The target was a putative transcriptional regulator from an unclassified Hoeflea, possibly just one domain of it: MMKMNSAVKVFSVLAHEGRVQLLQTLVQAGDKGSSVSALADAIGQNLKTVSAQLLLMADAELVIARREGKQMIYCAQYETLGALFSFIMHDCCGGNEDLRRTVQRVCKC

The starting binder was an antibody Fv, numbered sequentially along each chain: VH: QVQLVQSGAEVKKPGASVKVSCKASGYTFTDRLMHWVRQAPGQGLEWMGEIDTVTGDTNYNEKFKSRVTMTRDTSTSTVYMELSSLRSEDTAVYYCARLAVEFILNLWGQGTTVTVSS VL: DIQMTQSPSSLSASVGDRVTITCRASQGIDDQLAWYQQKPGKAPKLLIYSADLLKTGVPSRFSGSGSGTDFTFTISSLQPEDIATYYCQQTLDADLTFGQGTKLEIK

Computed backbone of the complex, before any changes:
Amino acid sequence: MMKMNSAVKVFSVLAHEGRVQLLQTLVQAGDKGSSVSALADAIGQNLKTVSAQLLLMADAELVIARREGKQMIYCAQYETLGALFSFIMHDCCGGNEDLRRTVQRVCKC
Amino acid sequence: QVQLVQSGAEVKKPGASVKVSCKASGYTFTDRLMHWVRQAPGQGLEWMGEIDTVTGDTNYNEKFKSRVTMTRDTSTSTVYMELSSLRSEDTAVYYCARLAVEFILNLWGQGTTVTVSS
Amino acid sequence: DIQMTQSPSSLSASVGDRVTITCRASQGIDDQLAWYQQKPGKAPKLLIYSADLLKTGVPSRFSGSGSGTDFTFTISSLQPEDIATYYCQQTLDADLTFGQGTKLEIK
């Protein structure tokens, strides 16, 4: 169960166009993941900028990394996103049924 | 809150083994890489190796390769470091640490003091 | 392995002083360098990464610079709570290596 301060941290990290673009790119890459250089190319940012954004996202547990040879490969951490959405629909808002149904309807999930 | 909680202090005799645990607590997540770093009294930081917590694959510092074994238990979100054939120079604080981005360690356990004395 | 050589090994300074610590890599590492602070009895704490980027929450009196093989860590105005040992670490290679540390004391 995600706590209030953790949810606020994730929201604050995602309140940035570049970090949302990185998340979208990582979601599209799936389990294959992406290197820092591939992410930089994908969103049109330099390596230093992308590394700084990834560190903020890792600190909020939005990304994870694995080693492939001597290279780091990054993936989106879906469990954090799921926990955030659960927080919104249940913990923050008293389990409001209209909110929950609206989200489910819009997402066609 | 995500944190790394290590097992308590150990006192060992030369020739024995020690097994230190490091449990990820707070939010459960798939953490791929966990590192172990030690620090002898009054000395600097020395990297011992890493473990991929999903695959169990390890990469050890050559200095320790013949004596170190790293394992994990995914059901408890815990990694272990075992050092065998202990010597007095293995007296140190042993840290687990999680890799953030690139090869940066931004989350550290509190450390486990291992004392090897005859 | 990439060897990291830190200088000086120890340093005494007064509150308000500017403090400078250097770190040299045995081969080029571009800007792939981190600086850690370790207070007595505590685990190391990341301060700076990518040579000159401050981690969120780190006071602005801390700074880093350098590229290639030569790197500098600076505290612009030393505070009493900055008593610690400082370590550099190359972040390029999977086989992690640290400088031997710089112990900072207040006069």

The site spanned helices and strands. The heavy chain covered target A65, R66, R67 and M72 and reached L54, L55 and Y74, while the light chain met target K48, A52, L55 and K70. Every structure and binding change here came from computation, not experiment.

## Mutant 1: heavy L33M

Heavy L33 rested against target R66, R67 and M72. Changing L to M at position 33 gave a predicted decline in binding. The complex could no longer be modelled reliably, so the new contacts were unknown. Branched leucine may have fitted this spot better than flexible methionine.

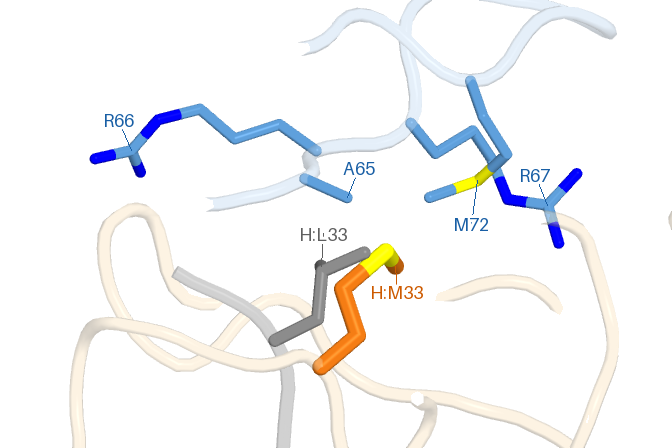
Heavy L33M beside target A65, R66, R67 and M72, with the old side chain gray, the new one orange and target residues blue. Only one of the repeated predictions is pictured each time, with dashes for its possible hydrogen bonds; only those that persist from model to model count as bonds in the text.

## Mutant 2: light K55R and A94P

The light chain took K to R at position 55 and A to P at position 94, where the old residues only grazed target D59 and R67, respectively. The predicted effect was favorable, and this became the baseline.

Light R55 formed a salt bridge with target D59, and light P94 lay against target R67 and K70. Heavy Y27, F29 and T30 gained contacts with target M2, E79 and Q77, though heavy E102 lost a hydrogen bond to target Y74. Arginine's reach and proline's rigid ring could both have helped.

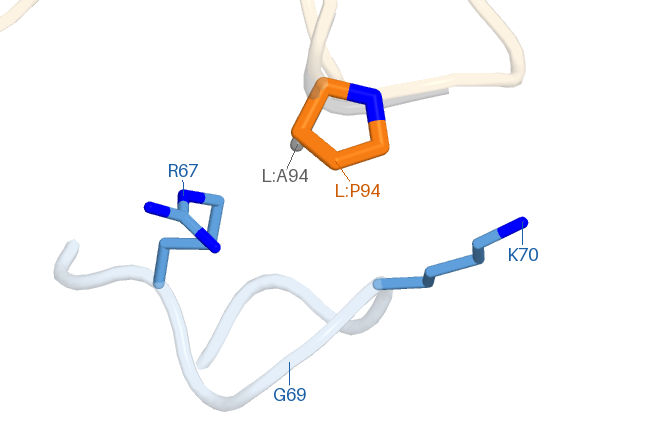
Light A94P with target R67, G69 and K70.

## Mutant 3: heavy T28V and F103Y

Heavy T28 hydrogen-bonded to target E61, and heavy F103 contacted target R67, K70 and M72. T to V at position 28 with F to Y at position 103 was expected to leave binding about as it was, and the baseline stayed.

Heavy V28 merely brushed target E79. Heavy Y103 kept target R67 and M72 and hydrogen-bonded to the K70 backbone, so one new bond may have offset the lost one.

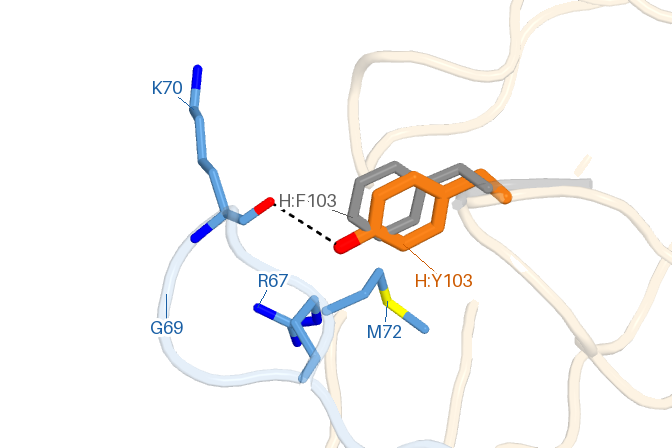
Heavy F103Y with target R67, G69, K70 and M72.

## Mutant 4: heavy L99S and A100T

Heavy L99 leaned on target M72, while heavy A100 skimmed target A58, A65 and Y74. Introducing L to S at position 99 and A to T at position 100 brought a large predicted decline. No dependable pose emerged. Serine may have removed useful hydrophobic surface, or threonine may have crowded the loop.

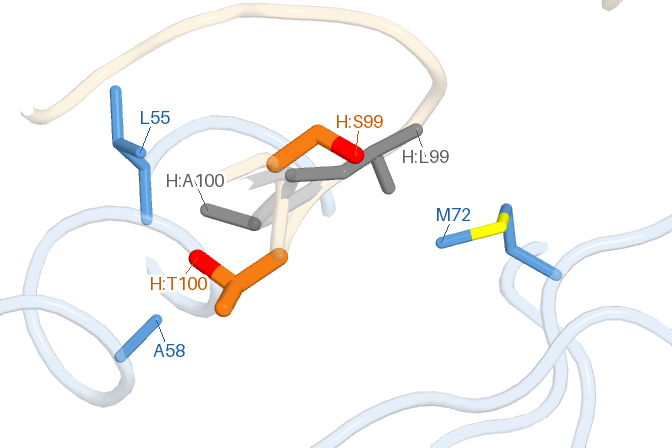
Heavy L99S and A100T with target L55, A58 and M72.

## Mutant 5: heavy R32D and F103W

The heavy substitutions were R to D at position 32, which lay against the similarly charged target R66, and F to W at position 103, which touched target R67, K70 and M72. The computed effect was strongly unfavorable, and the binder's placement became uncertain. Any charge benefit was perhaps outweighed by aspartate's shorter side chain or tryptophan's bulk.

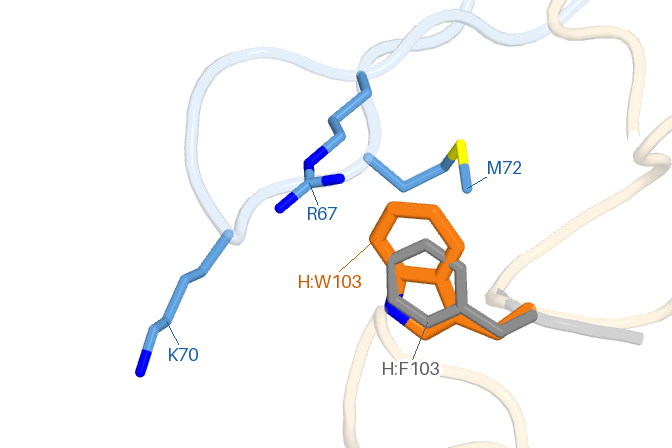
Heavy F103W with target R67, K70 and M72.

## Mutant 6: light Y49L and S50P

Light Y49, a framework residue, covered target A52 and L55, and light S50 touched target K48 and shared a backbone hydrogen bond with it. Y to L at position 49 plus S to P at position 50 was expected to weaken binding.

The pose shifted. Light L49 scarcely reached target L55 and L56, and light P50 met L55. Heavy D31 and R32 found new partners, but heavy Y27, T28 and F29 lost theirs. Losing the aromatic ring and constraining the backbone probably loosened the hold on this helix.

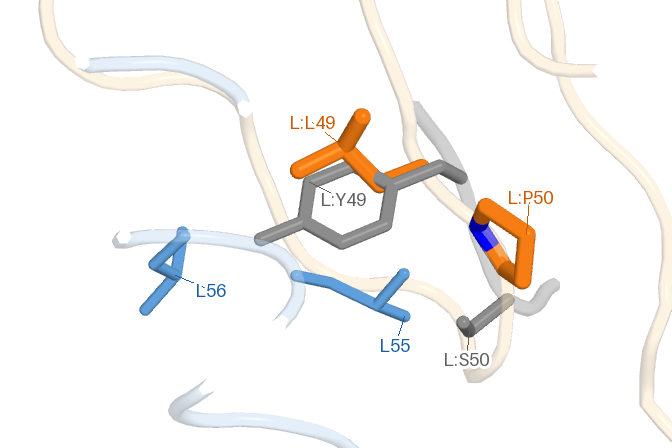
Light Y49L and S50P with target L55 and L56, the old binder laid onto the new pose.

## Mutant 7: heavy T30V and E50Q

Heavy T30 touched target I64 and made a backbone hydrogen bond to target Q77, while heavy E50 formed a salt bridge with target R67. With T to V at position 30 and E to Q at position 50, predicted binding hardly shifted, so the baseline stood.

Both new residues only grazed their partners, target I64 and R67, and heavy F103 also lost R67. The salt bridge seemed dispensable, perhaps because water competed for both charges.

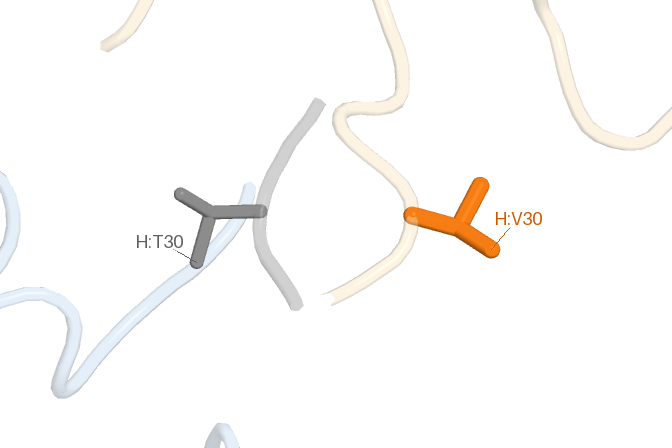
Heavy T30V, the old binder laid onto the new pose, with no target residue close enough to draw.

## Mutant 8: heavy F29S

This mutant carried F to S at position 29 of the heavy chain, whose ring had rested on target E79. The predicted effect was favorable, and it became the baseline.

Heavy S29 made only faint contact with target E79. Heavy Y27 gained target T80, while heavy T28 and T30 lost their hydrogen bonds to the target. These contacts did not clearly explain the gain, though a small polar residue may have suited the acidic neighbor better.

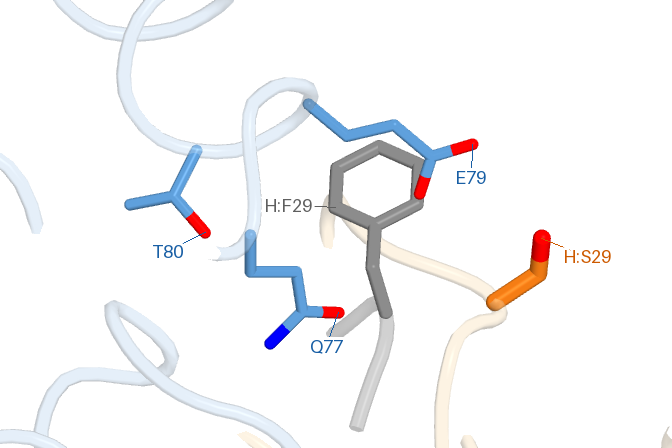
Heavy F29S with target Q77, E79 and T80.

## Mutant 9: heavy R32I and light T56K

Heavy R32 lay along target I64 and R66, and light T56 touched target L56. R to I at heavy position 32 with T to K at light position 56 was expected to weaken binding.

Both replacements kept those partners, and the charge clash with target R66 disappeared, but heavy F103 lost target K70. The contacts offered little explanation beyond that.

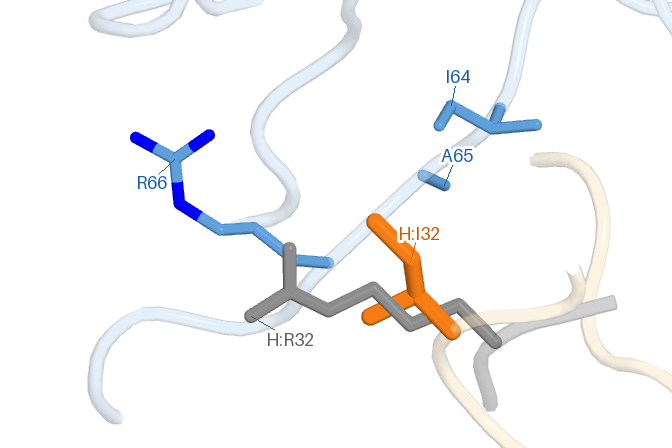
Heavy R32I with target I64, A65 and R66.

## Mutant 10: heavy T30N

In this baseline, heavy T30 only skirted target I64, Q77 and E79. Introducing T to N at position 30 gave no real shift in predicted binding, and it was not kept. Heavy N30 stayed at the fringe of target I64 and Q77, suggesting that this side chain contributed little.

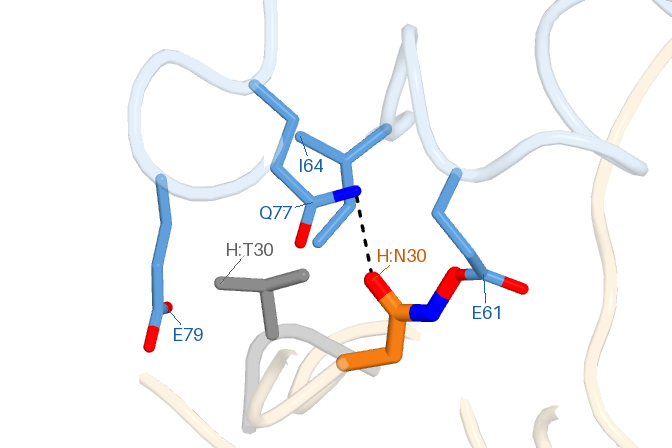
Heavy T30N with target E61, I64, Q77 and E79.

## Mutant 11: heavy L33D and R98N

Heavy L33 spanned target A65, R66, R67 and M72, while heavy R98 bonded to the target A58 backbone and formed a salt bridge with target E61. The substitutions were L to D at position 33 and R to N at position 98. The modelled effect was strongly unfavorable.

Heavy D33 kept target R66 and hydrogen-bonded to the R67 backbone but gave up A65 and M72. Heavy N98 made no lasting contact, and heavy Y27 lost target S6, A60 and E61. Two anchors had probably been weakened at once.

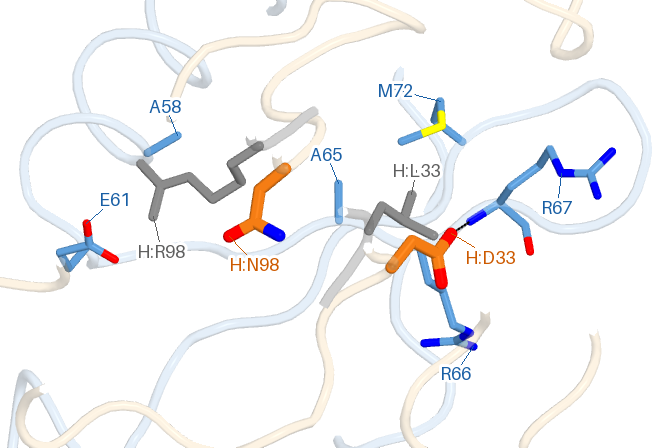
Heavy L33D and R98N with target A58, E61, A65, R66, R67 and M72.

## Mutant 12: heavy T28D and light L53E

Heavy T28 sat against target E61, and light L53 against target K48. T to D at heavy position 28 with L to E at light position 53 was expected to weaken binding greatly.

Light E53 added a salt bridge to target K48, but heavy D28 only brushed target E79, and heavy Y27 and R32 lost contacts. Aspartate may have been repelled by target E61 and E79, while K48 already had acidic partners.

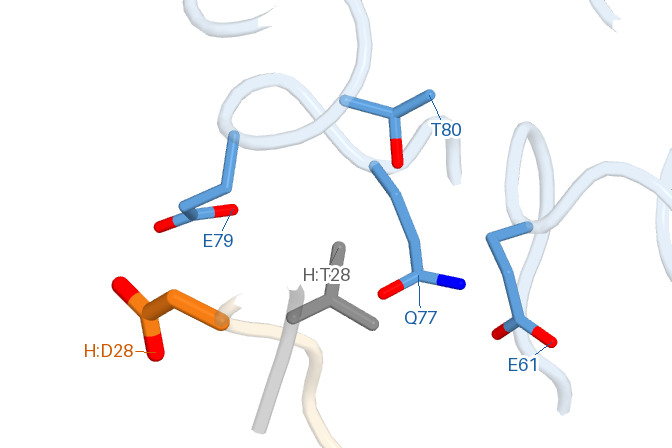
Heavy T28D with target E61, Q77, E79 and T80.

## Mutant 13: heavy S29R and E50R

Heavy S29 grazed target E79, and heavy E50 paired with target R67. Introducing S to R at position 29 and E to R at position 50 brought a steep predicted decline, with no trustworthy pose. Since glutamine had been tolerated at heavy 50, repulsion from target R67 or renewed bulk at heavy 29 seemed likelier causes than the lost salt bridge.

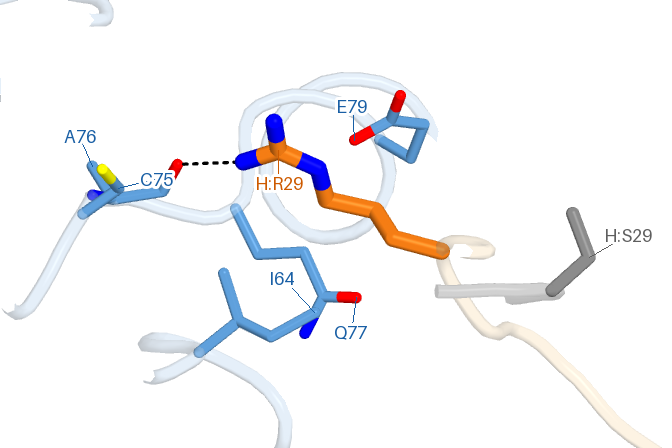
Heavy S29R with target I64, Q77 and E79.

## Mutant 14: heavy R98V and light D52L

Here R to V at heavy position 98, which held target A58 and E61, came with D to L at light position 52, which paired with target K48. The computed effect was strongly unfavorable, and the complex could not be placed reliably. Neither hydrophobic residue could form a salt bridge, so either loss could have been responsible.

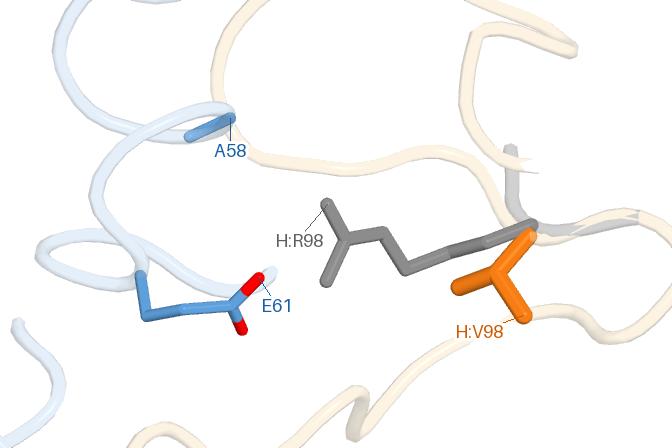
Heavy R98V with target A58 and E61, the mutant laid onto the earlier pose.

## Mutant 15: heavy R32G and L33D

Heavy R32 contacted target I64 and R66, and heavy L33 covered target A65 through R67 plus M72. R to G at position 32 with L to D at position 33 was expected to weaken binding.

Heavy G32 hardly reached the strand. Heavy D33 kept target R66 and R67 and made a backbone hydrogen bond with A65, but lost M72. Heavy D52 gained a salt bridge to target R66, while heavy Y27 lost target S6 and A60. The polar gains apparently could not replace the lost packing.

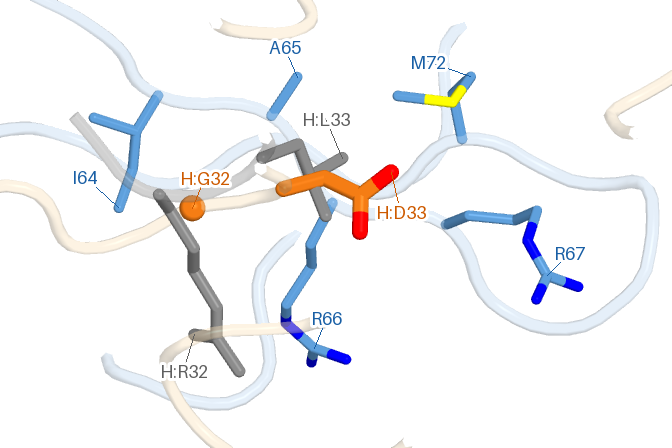
Heavy R32G and L33D with target I64, A65, R66, R67 and M72.

## Mutant 16: heavy T28V and D31K

Heavy T28 touched target E61, and heavy D31 held its negative charge near that same glutamate. Introducing T to V at position 28 and D to K at position 31 gave a predicted improvement and a new baseline.

Heavy V28 nestled against target E61, Q77 and T80, and heavy K31 formed a salt bridge with E61. Heavy T30 and R32 gained packing, while heavy V101 and N106 lost some. Turning repulsion into attraction was a plausible cause, but valine's share was not isolated.

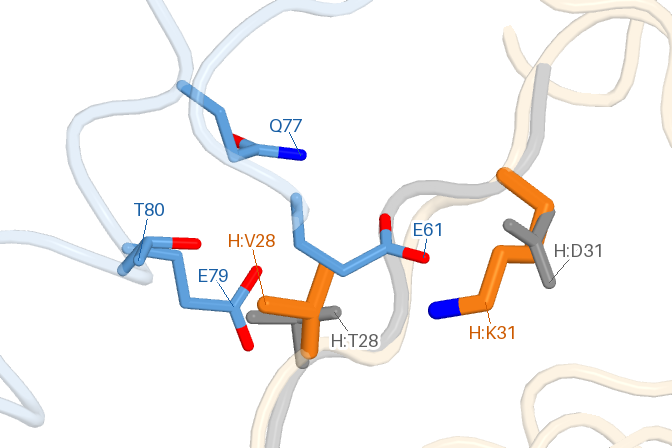
Heavy T28V and D31K with target E61, Q77, E79 and T80.

## Mutant 17: heavy T53S and G56A

The heavy chain took T to S at position 53 and G to A at position 56, neither of which consistently touched the target. The predicted effect was neutral, and the baseline stayed. The replacements also remained clear of the target, which probably explained it.

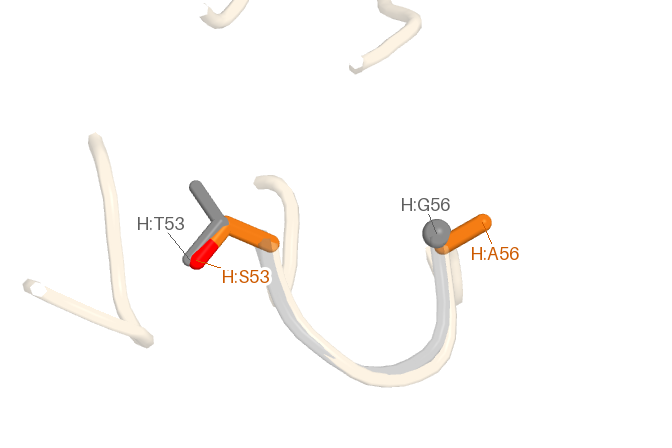
Heavy T53S and G56A, with no target residue close enough to draw.

## Mutant 18: heavy M34I and light L92Y

Neither heavy M34 nor light L92 had a stable target contact. M to I at heavy position 34 with L to Y at light position 92 was expected to leave binding about the same, and neither was kept. Both new residues stayed off the interface, and heavy V101 regaining target S51 apparently mattered little.

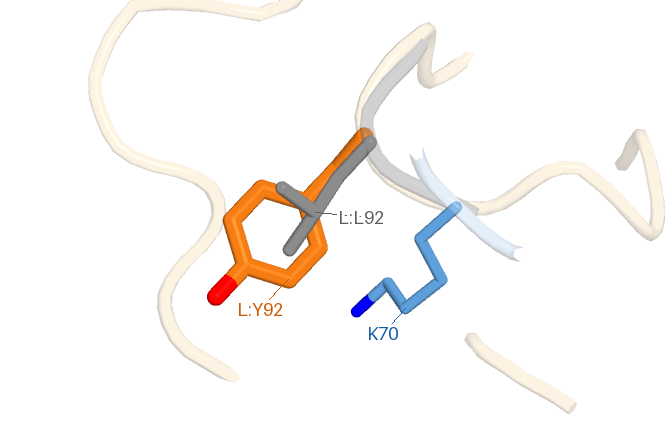
Light L92Y with target K70.

## What the predictions favored

Mutant 16 was the best overall, with far better predicted binding than the start. It carried light K55R and A94P, and heavy T28V, F29S and D31K.

The final sequence: VH: QVQLVQSGAEVKKPGASVKVSCKASGYVSTKRLMHWVRQAPGQGLEWMGEIDTVTGDTNYNEKFKSRVTMTRDTSTSTVYMELSSLRSEDTAVYYCARLAVEFILNLWGQGTTVTVSS VL: DIQMTQSPSSLSASVGDRVTITCRASQGIDDQLAWYQQKPGKAPKLLIYSADLLRTGVPSRFSGSGSGTDFTFTISSLQPEDIATYYCQQTLDPDLTFGQGTKLEIK

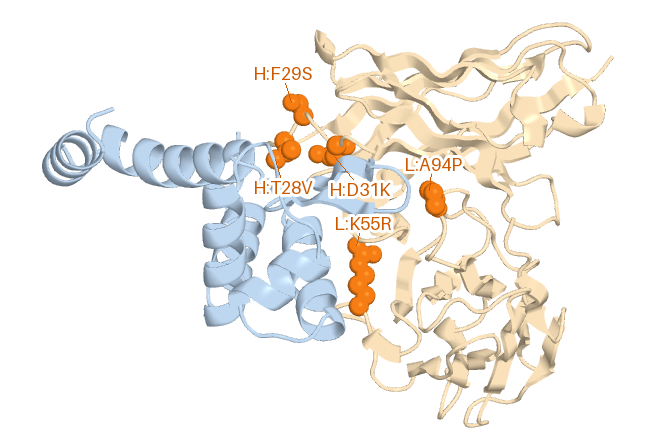
The final complex, with the target pale blue, the binder pale orange and side chains that differ from the start as orange spheres.

The predictions favored hydrophobic side chains at the center: heavy L33, L99 and F103 around target M72, heavy V101 against target L54, L55 and Y74, and light Y49 over target A52 and L55. Light P94 added packing at target R67 and K70.

Around that core they favored complementary charges: heavy K31 and R98 for target E61, light R55 for target D59, and light D31, D52 and D93 for target K48 and K70. Near target Q77, E79 and T80, heavy Y27 and V28 supplied packing, and small, polar heavy S29 ended up hydrogen-bonded to E79.

Heavy 30 tolerated valine or asparagine, but every mutant replacing heavy R32, L33 or R98 lost predicted binding. Most substitutions came in pairs, so individual blame remained uncertain. On balance, the predictions argued against acids near target E61 and E79, arginine facing target R67, and giving up hydrophobic packing for polar contacts.